# Building a Minibinder for a Bacterial Methyltransferase, One Side Chain at a Time

The target is a SAM-dependent methyltransferase from bacteria, an enzyme of the family that moves methyl groups from S-adenosylmethionine onto other molecules. The sequence used here may be one domain of it.

Target sequence: MKEPFLEPILRKMRVNKVLPTIRRYPDCRLLDVGCGWDNLLLNTVGPFIGSGVGIDFKVRESESARIKTIRMTMTASLPFEAESFDIVTMLAVLEHLSDPPGMMRETERILKVGGRLVLTVPSKIARPVLQFLCYRLKIVSEPEMRDHKQYYDRGALEKLFSQTGMIIEHHRYFEMGMNNFCVARKR

The binder is an 89-residue minibinder.

Starting binder sequence: MKEKIKEAYDALYELTKKKLKESGFDKEEKAFLFWWLDYHYGWFLMILEDFGDEPSEDVKQDIFGAFVVLGFVHGIVDRNYREYQRRLQ

Structure prediction before any mutation:
């Protein structure tokens, strides 16, 4: 059994981490990859952006004048035209992808020139902590633990982006070193 | 304000370490939890060093996050501590 109270706090902390960056781009077109069942990021930033699209395999599909959610599997082939978005977000998504380099290239394709990918992803030090919580203390479920395919540090993110035309504009560890916040810009 | 933040954090941090010492966790579990508390404290001190008269949003969020994580670890330790102490009586 997991801690329901802590998970909502962690989701809100991730949104709050990226919120100042998104607010710098009023009226932007934003794609949220892995928006979740509750579409929390887009519901939070909606007043500040021009329009938003959220994709997730668990989200309820909906459409308003400015915000649309699409239920779909997130692969390295996204149904959007090149240079469609000012901002793409991936909060706690990268660790679950089977093809991170392919997804980064696809993200670069759909971003406008000068557009930005804003992401969070667990750091490498988070792995032993999550393993301890799962296998010794039994407060993180095994299916949840097994759905983490990779962990990153600054160097791993640099290597990942080196295969693209995007450059890291900003990187900061947060949650006491357990998580990465990263902003990459398409040149 | 910086000093008050450190005092509050230190109080909970030291209480957590005391309870961990007296908890029912085995030797290996205690070693890991002590390591995690030390690692976390190191990060807290680095963040606090950047807490000036006008701290950035990043620094404020990091301070909040420090207390959230410490509170989580404290809850884990306190639950085990209370159960273990009850069994000793």
């Amino acid at each position: 059994m997991k801690e329901p109270f802590l998970e909502p706090i962690l989701r809100k902390m991730r949104v709050n981490k990226v919120l100042p960056t998104i607010r710098r781009y009023p009226d932007c077109r934003l794609l949220d990859v892995g928006c979740g069942w509750d579409n929390l990021l887009l519901n939070t930033v909606g007043p500040f952006i021009g329009s938003g699209v959220g994709i997730d395999f668990k989200v309820r599909e909906s459409e308003s004048a400015r915000i649309k959610t699409i239920r779909m599997t997130m692969t390295a082939s996204l149904p959007f035209e090149a240079e469609s978005f000012d901002i793409v977000t991936m909060l706690a998504v990268l660790e679950h992808l089977s093809d991170p380099p392919g997804m980064m290239r696809e993200t670069e394709r759909i971003l406008k020139v000068g557009g930005r990918l804003v992401l969070t992803v667990p750091s490498k030090i988070a792995r032993p902590v999550l393993q301890f919580l799962c296998y010794r203390l039994k407060i993180v479920s095994e299916p949840e633990m097994r759905d983490h395919k990779q962990y990153y540090d600054r160097g791993a993110l640099e290597k990942l982006f080196s295969q693209t035309g995007m450059i890291i504009e900003h990187h900061r560890y947060f949650e006491m070193g357990m998580n990465n916040f990263c902003v990459a810009r398409k040149r | 304000m910086k000093e008050k933040i450190k005092e509050a954090y230190d109080a909970l941090y030291e209480l957590t370490k005391k309870k961990l010492k007296e908890s029912g966790f085995d030797k290996e579990e205690k070693a890991f939890l002590f390591w995690w508390l030390d690692y976390h404290y190191g990060w807290f001190l680095m963040i606090l060093e950047d807490f000036g008269d006008e701290p950035s949003e990043d620094v404020k969020q990091d301070i909040f996050g420090a207390f959230v994580v410490l509170g989580f670890v404290h809850g884990i330790v306190d639950r085990n501590y209370r159960e273990y102490q009850r069994r000793l009586q």

The site on the target is mostly greasy. One helix offers L6, I9, L10 and M13, another offers I125, V129, F132, L133 and L137, and M176 and M178 lie close by. Basic residues K17, R136 and R172 add positive charge. The binder meets this surface mainly with its helices 2 and 3. Helix 2 brings F32, L33, W35, W36 and Y39. Helix 3 brings F64, V68, F72 and I76, plus the acids D58 and D62, which pair with K17 and R172.

Everything below, structures and outcomes alike, is computed rather than measured, so real experiments could disagree. Each mutant is compared with the parent sequence, the best design so far.

## 1. V69F

Good or bad for binding: V69F? Good, by prediction. Position 69 is on the binder's helix 3, where V69 touches the target's M176. F69 keeps that contact and adds L10 and E175. Elsewhere, the binder's Y39 gains a hydrogen bond to the backbone of M176, while D62 loses its salt bridge with K17. The likely reason for the gain is size: a large aromatic ring covers more of this greasy patch than valine can. V69F joins the parent sequence.

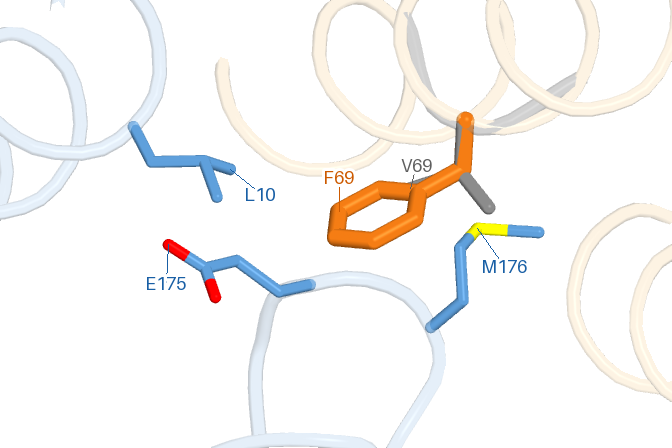
V69F with the old side chain in gray, the new one in orange, and target residues L10, E175 and M176 in blue. These views use one predicted model apiece and draw its polar contacts as dashes; a bond that most other predictions lack is treated as absent in the text.

## 2. I76K

Does I76K affect how the binder binds the target? It seems to: predicted binding weakens by a large margin. I76, on helix 3, packs against the target's I139, and K76 still touches it. Around it, though, contacts shift: the binder's F32, L33 and W35 let go of P128, F132 and I125 respectively, while E29, F32 and L33 pick up L137. A plausible reason is that lysine's charge is costly to place in such greasy surroundings. The parent sequence keeps I76.

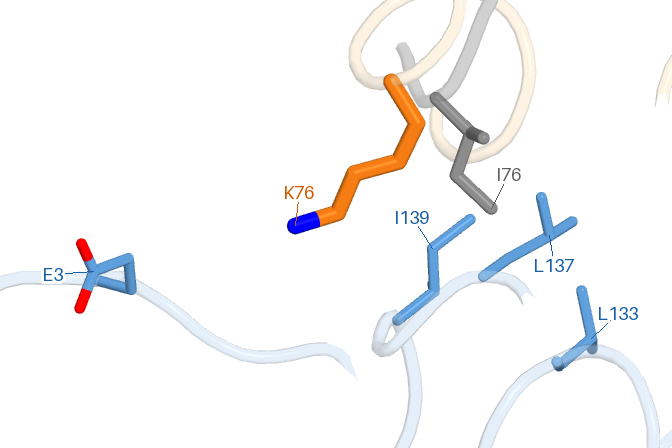
I76K with target residues E3, L133, L137 and I139.

## 3. W36F

Would W36F likely compromise the binder's hold on the target? Yes, the model expects a weaker hold. W36, on helix 2, packs on the target's V129 and L133; F36 keeps only V129. The binder's F72 also loses L133, F32 loses P128 and L33 loses F132, against new contacts from E29 to L137 and from Y39 to M178. Phenylalanine is still greasy and aromatic, so the shortfall is probably one of size. W36 stays.

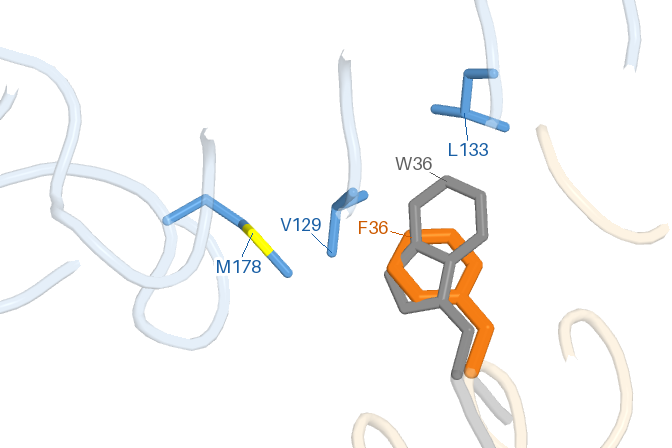
W36F with target residues V129, L133 and M178.

## 4. H40L

Good or bad for binding: H40L? Good, again by prediction. H40 sits on helix 2 against the target's M176, and L40 packs on the same residue. The one new contact is elsewhere, where the binder's F69 reaches M178. Leucine may simply suit a methionine neighbor better, being greasy where histidine is polar. H40L joins V69F in the parent sequence.

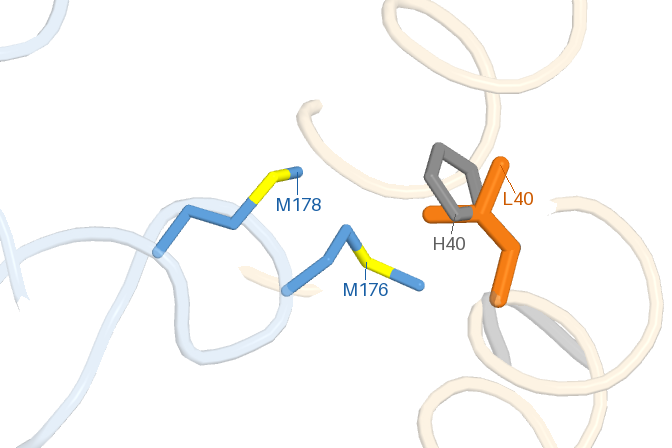
H40L with target residues M176 and M178.

## 5. G65E

Does G65E change how the binder binds? It doesn't appear to; predicted binding is about the same. G65, on helix 3, only grazes the target's M13 and M176. E65 does far more: it packs on M13, F174 and E175, and its side chain hydrogen-bonds to the backbone of E175. Meanwhile the binder's Q61 trades the backbone of N16 for that of M13, and F72 loses E3. Placing one acid beside another, E175, may cancel what the new contacts bring. The parent sequence is unchanged.

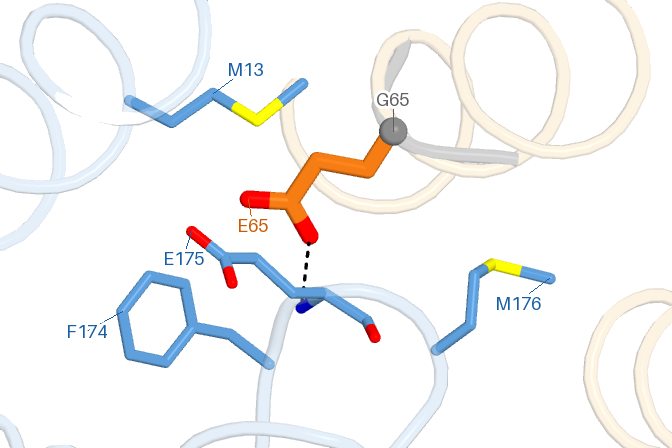
G65E with target residues M13, F174, E175 and M176.

## 6. F69H

Would F69H likely compromise the hold on the target? Unlikely; the hold is predicted to stay about the same. This replacement revisits the helix 3 position where F69 touches L10, E175, M176 and M178. H69 keeps all but L10. The binder's Y39 gains M178, and F72 loses E3. Histidine is smaller and more polar but still an aromatic ring, which may be why it copes here. With no clear gain, F69 remains.

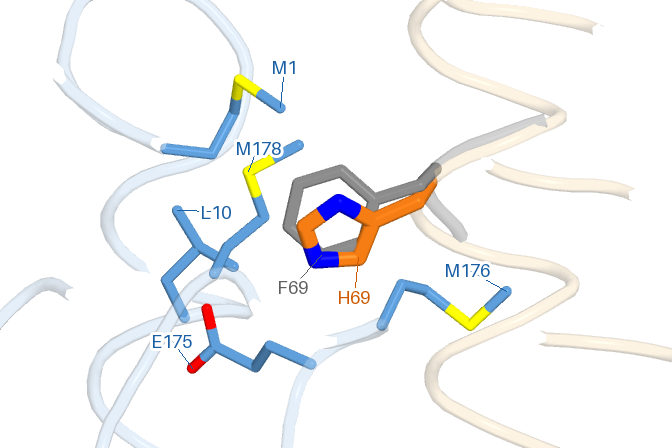
F69H with target residues M1, L10, E175, M176 and M178.

## 7. F69K

Good or bad for binding: F69K? Bad, according to the model. K69 forms a salt bridge with the target's E175 and still packs on M176, but the contacts F69 made with L10 and M178 are gone. The new charge pair apparently doesn't repay the lost greasy contact. F69 stays in the parent sequence.

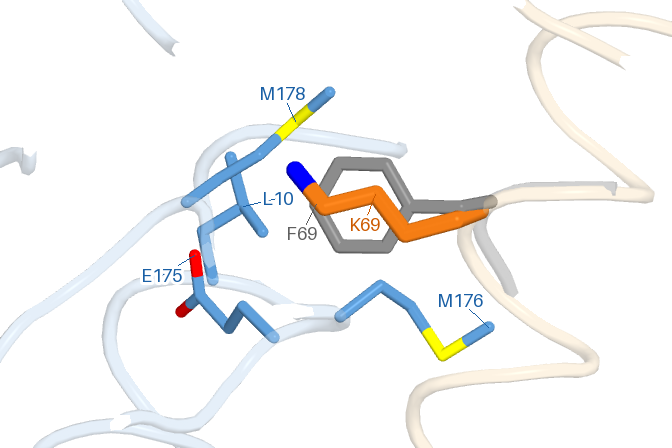
F69K with target residues L10, E175, M176 and M178.

## 8. G65A

Does G65A affect binding? Not noticeably, by prediction. G65 grazes M13 and M176 of the target; A65 grazes the same two and E175. The binder's W36 and Y39 both pick up M178, without a visible benefit. Alanine adds only a methyl group, probably too little to matter at this spot. The parent sequence keeps its glycine.

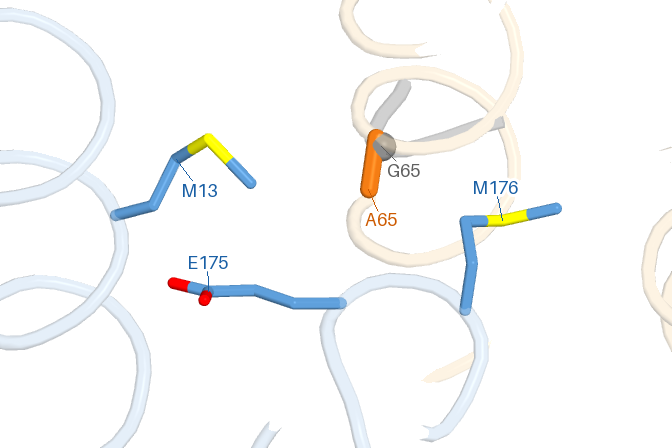
G65A with target residues M13, E175 and M176.

## 9. Y9F

Would Y9F likely loosen the binder's hold? Unlikely; the predicted hold is about the same. Y9 is on helix 1, at the margin of the interface, where it just brushes the target's M176. F9 makes no steady contact, while the binder's W36 and Y39 gain M178. A side chain that contributes so little can probably lose its hydroxyl at little cost. Y9 stays.

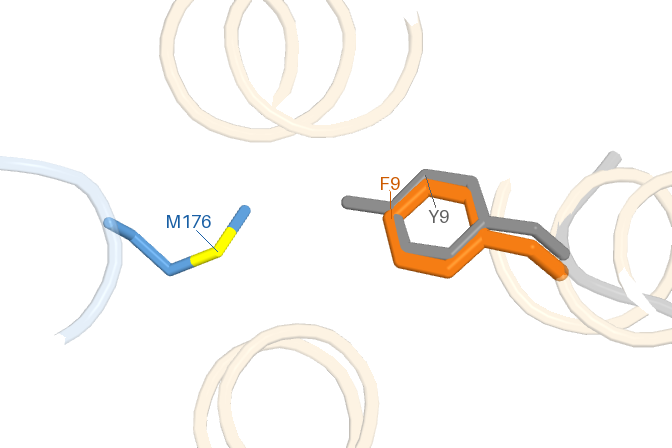
Y9F with target residue M176.

## 10. G42R

Good or bad for binding: G42R? Neither, as far as the model can tell. Although position 42 is on helix 2, neither G42 nor R42 has a steady contact with the target. W36 and Y39 of the binder again gain M178, with no matching change in predicted binding. The natural reading is that this position lies outside the interface. G42 is kept.

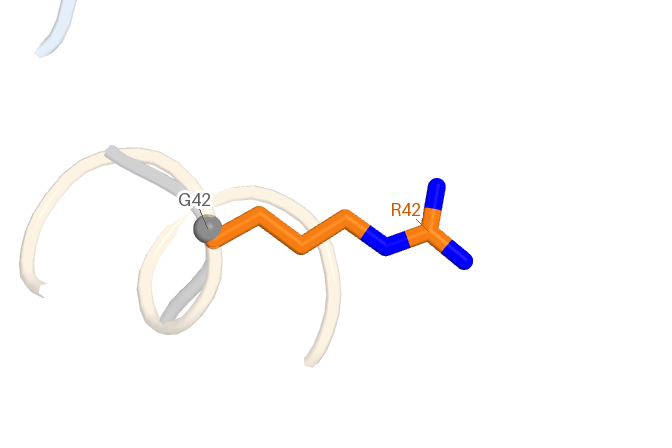
G42R, with no target residue close enough to be drawn.

## 11. R79K

Does R79K affect how the binder binds? It doesn't appear to, by prediction. R79, on helix 3, has only a glancing contact with the target's M1, and K79 has no steady one. The binder's F72 also loses E3. The positive charge is retained, and there was little contact here to lose. The parent sequence keeps R79.

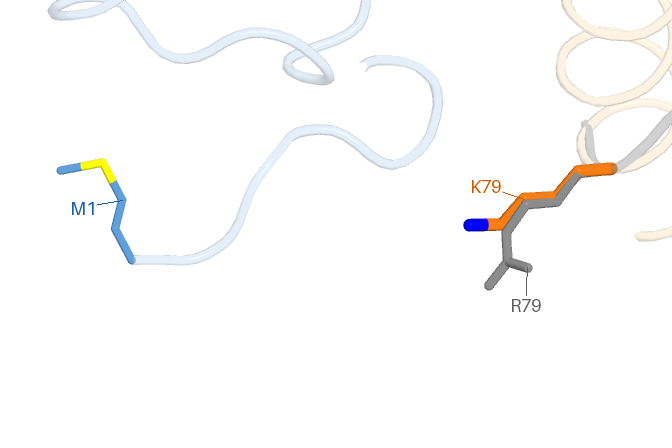
R79K with target residue M1.

## 12. L33W

Would L33W likely compromise the hold? Unlikely; it is predicted to stay about the same. On helix 2, L33 packs on the target's F132, whereas W33 turns to L133, L137 and I139. Its neighbors adjust: E29 swaps F132 for L137, F32 swaps P128 for L133 and L137, and F72 loses E3. This looks like one set of greasy contacts exchanged for another. L33 remains.

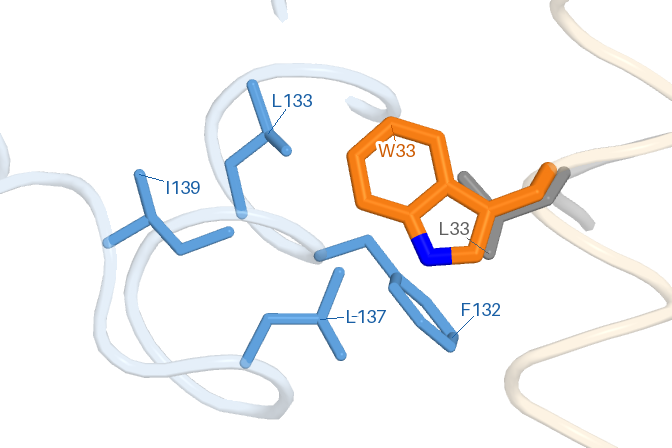
L33W with target residues F132, L133, L137 and I139.

## 13. W35V

Good or bad for binding: W35V? Bad, by prediction. W35, on helix 2, packs on the target's I125 and V129, and V35 has no steady contact with either. W36 and Y39 gain M178, but F72 loses E3. Valine is greasy too, so its small size is the likelier problem. W35 is kept.

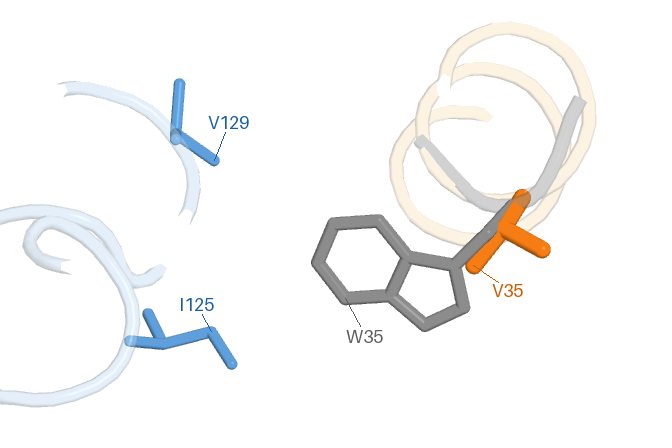
W35V with target residues I125 and V129.

## 14. D26E

Does D26E affect binding? It doesn't appear to; the prediction is about level. D26, in the loop before helix 2, forms a salt bridge with the target's R136, which E26 merely grazes. F72 loses E3 as well. The binder's E28 and E29 also pair with R136, and they may cover for the weakened partner. D26 stays in the parent sequence.

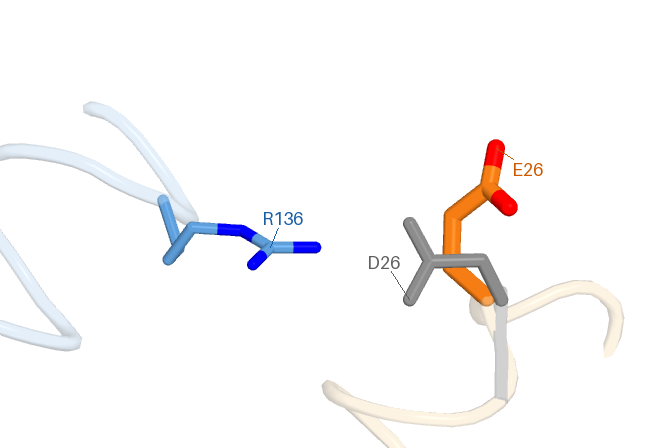
D26E with target residue R136.

## 15. I76M

Would I76M likely compromise the hold? Unlikely; the model expects little change. I76 now packs on the target's L137 and I139, and M76 keeps both while adding L133. The binder's W36 gains M178. Methionine is uncharged and greasy like isoleucine, which fits the steady result, though the extra contacts bring no predicted gain. I76 is kept.

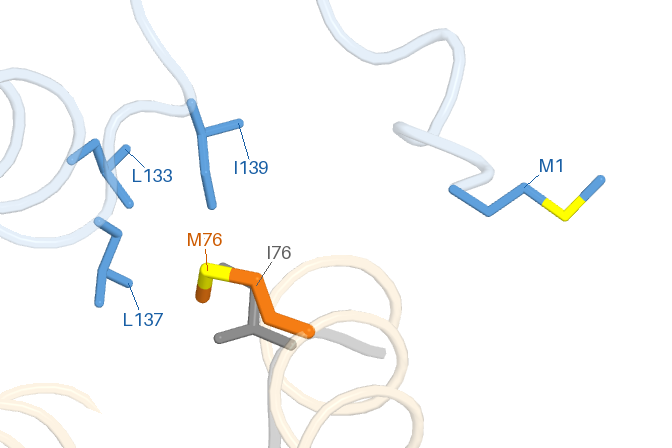
I76M with target residues M1, L133, L137 and I139.

## 16. Y39S

Good or bad for binding: Y39S? Bad, the model predicts. Y39, on helix 2, packs on the target's I125 and M176, and its side chain hydrogen-bonds to the backbone of M176. S39 has no steady contact. The binder's W43 picks up a hydrogen bond to that same backbone, but W35 loses I125 and F72 loses E3. Serine is probably too small to replace the tyrosine ring. Y39 stays.

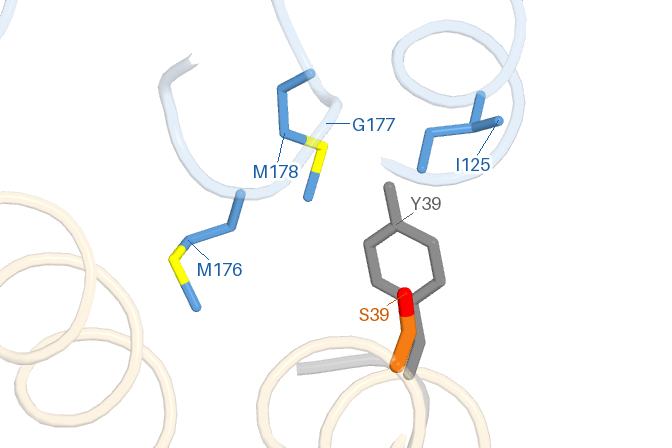
Y39S with target residues I125, M176, G177 and M178.

## The design that results

The best design is the starting binder with two replacements, V69F and H40L. It is predicted to bind far better than the start.

Final binder sequence: MKEKIKEAYDALYELTKKKLKESGFDKEEKAFLFWWLDYLYGWFLMILEDFGDEPSEDVKQDIFGAFVFLGFVHGIVDRNYREYQRRLQ

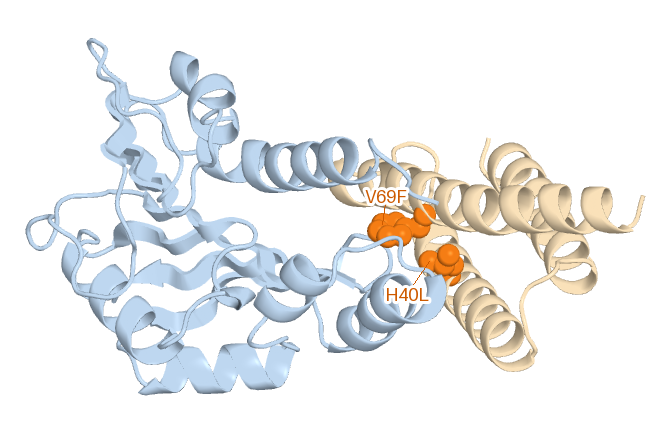
The whole final complex, with the target in pale blue, the binder in pale orange, and the side chains that differ from the start as orange spheres.

## What this target wants from a binder

The predictions favor broad, greasy side chains facing the target's two helices and its M176 region. On helix 2, tryptophan is preferred at 35 and 36, where smaller greasy residues fall short. Tyrosine is preferred over serine at 39, and leucine over histidine at 40. Position 33 accepts leucine or tryptophan.

On helix 3, position 69 favors an aromatic ring: phenylalanine beats valine and lysine, and histidine roughly matches it. Position 76 suits isoleucine or methionine, and lysine there is the replacement to avoid most.

At the charged edges, acids at 26, 28 and 29 face R136, while D58 and D62 face K17 and R172. Only position 26 was varied, and it tolerates either acid, so the value of the others is inferred from their contacts.

Positions 9, 42, 65 and 79 seem permissive to the replacements tried. E65 is a useful caution: new contacts alone don't guarantee a better predicted binder.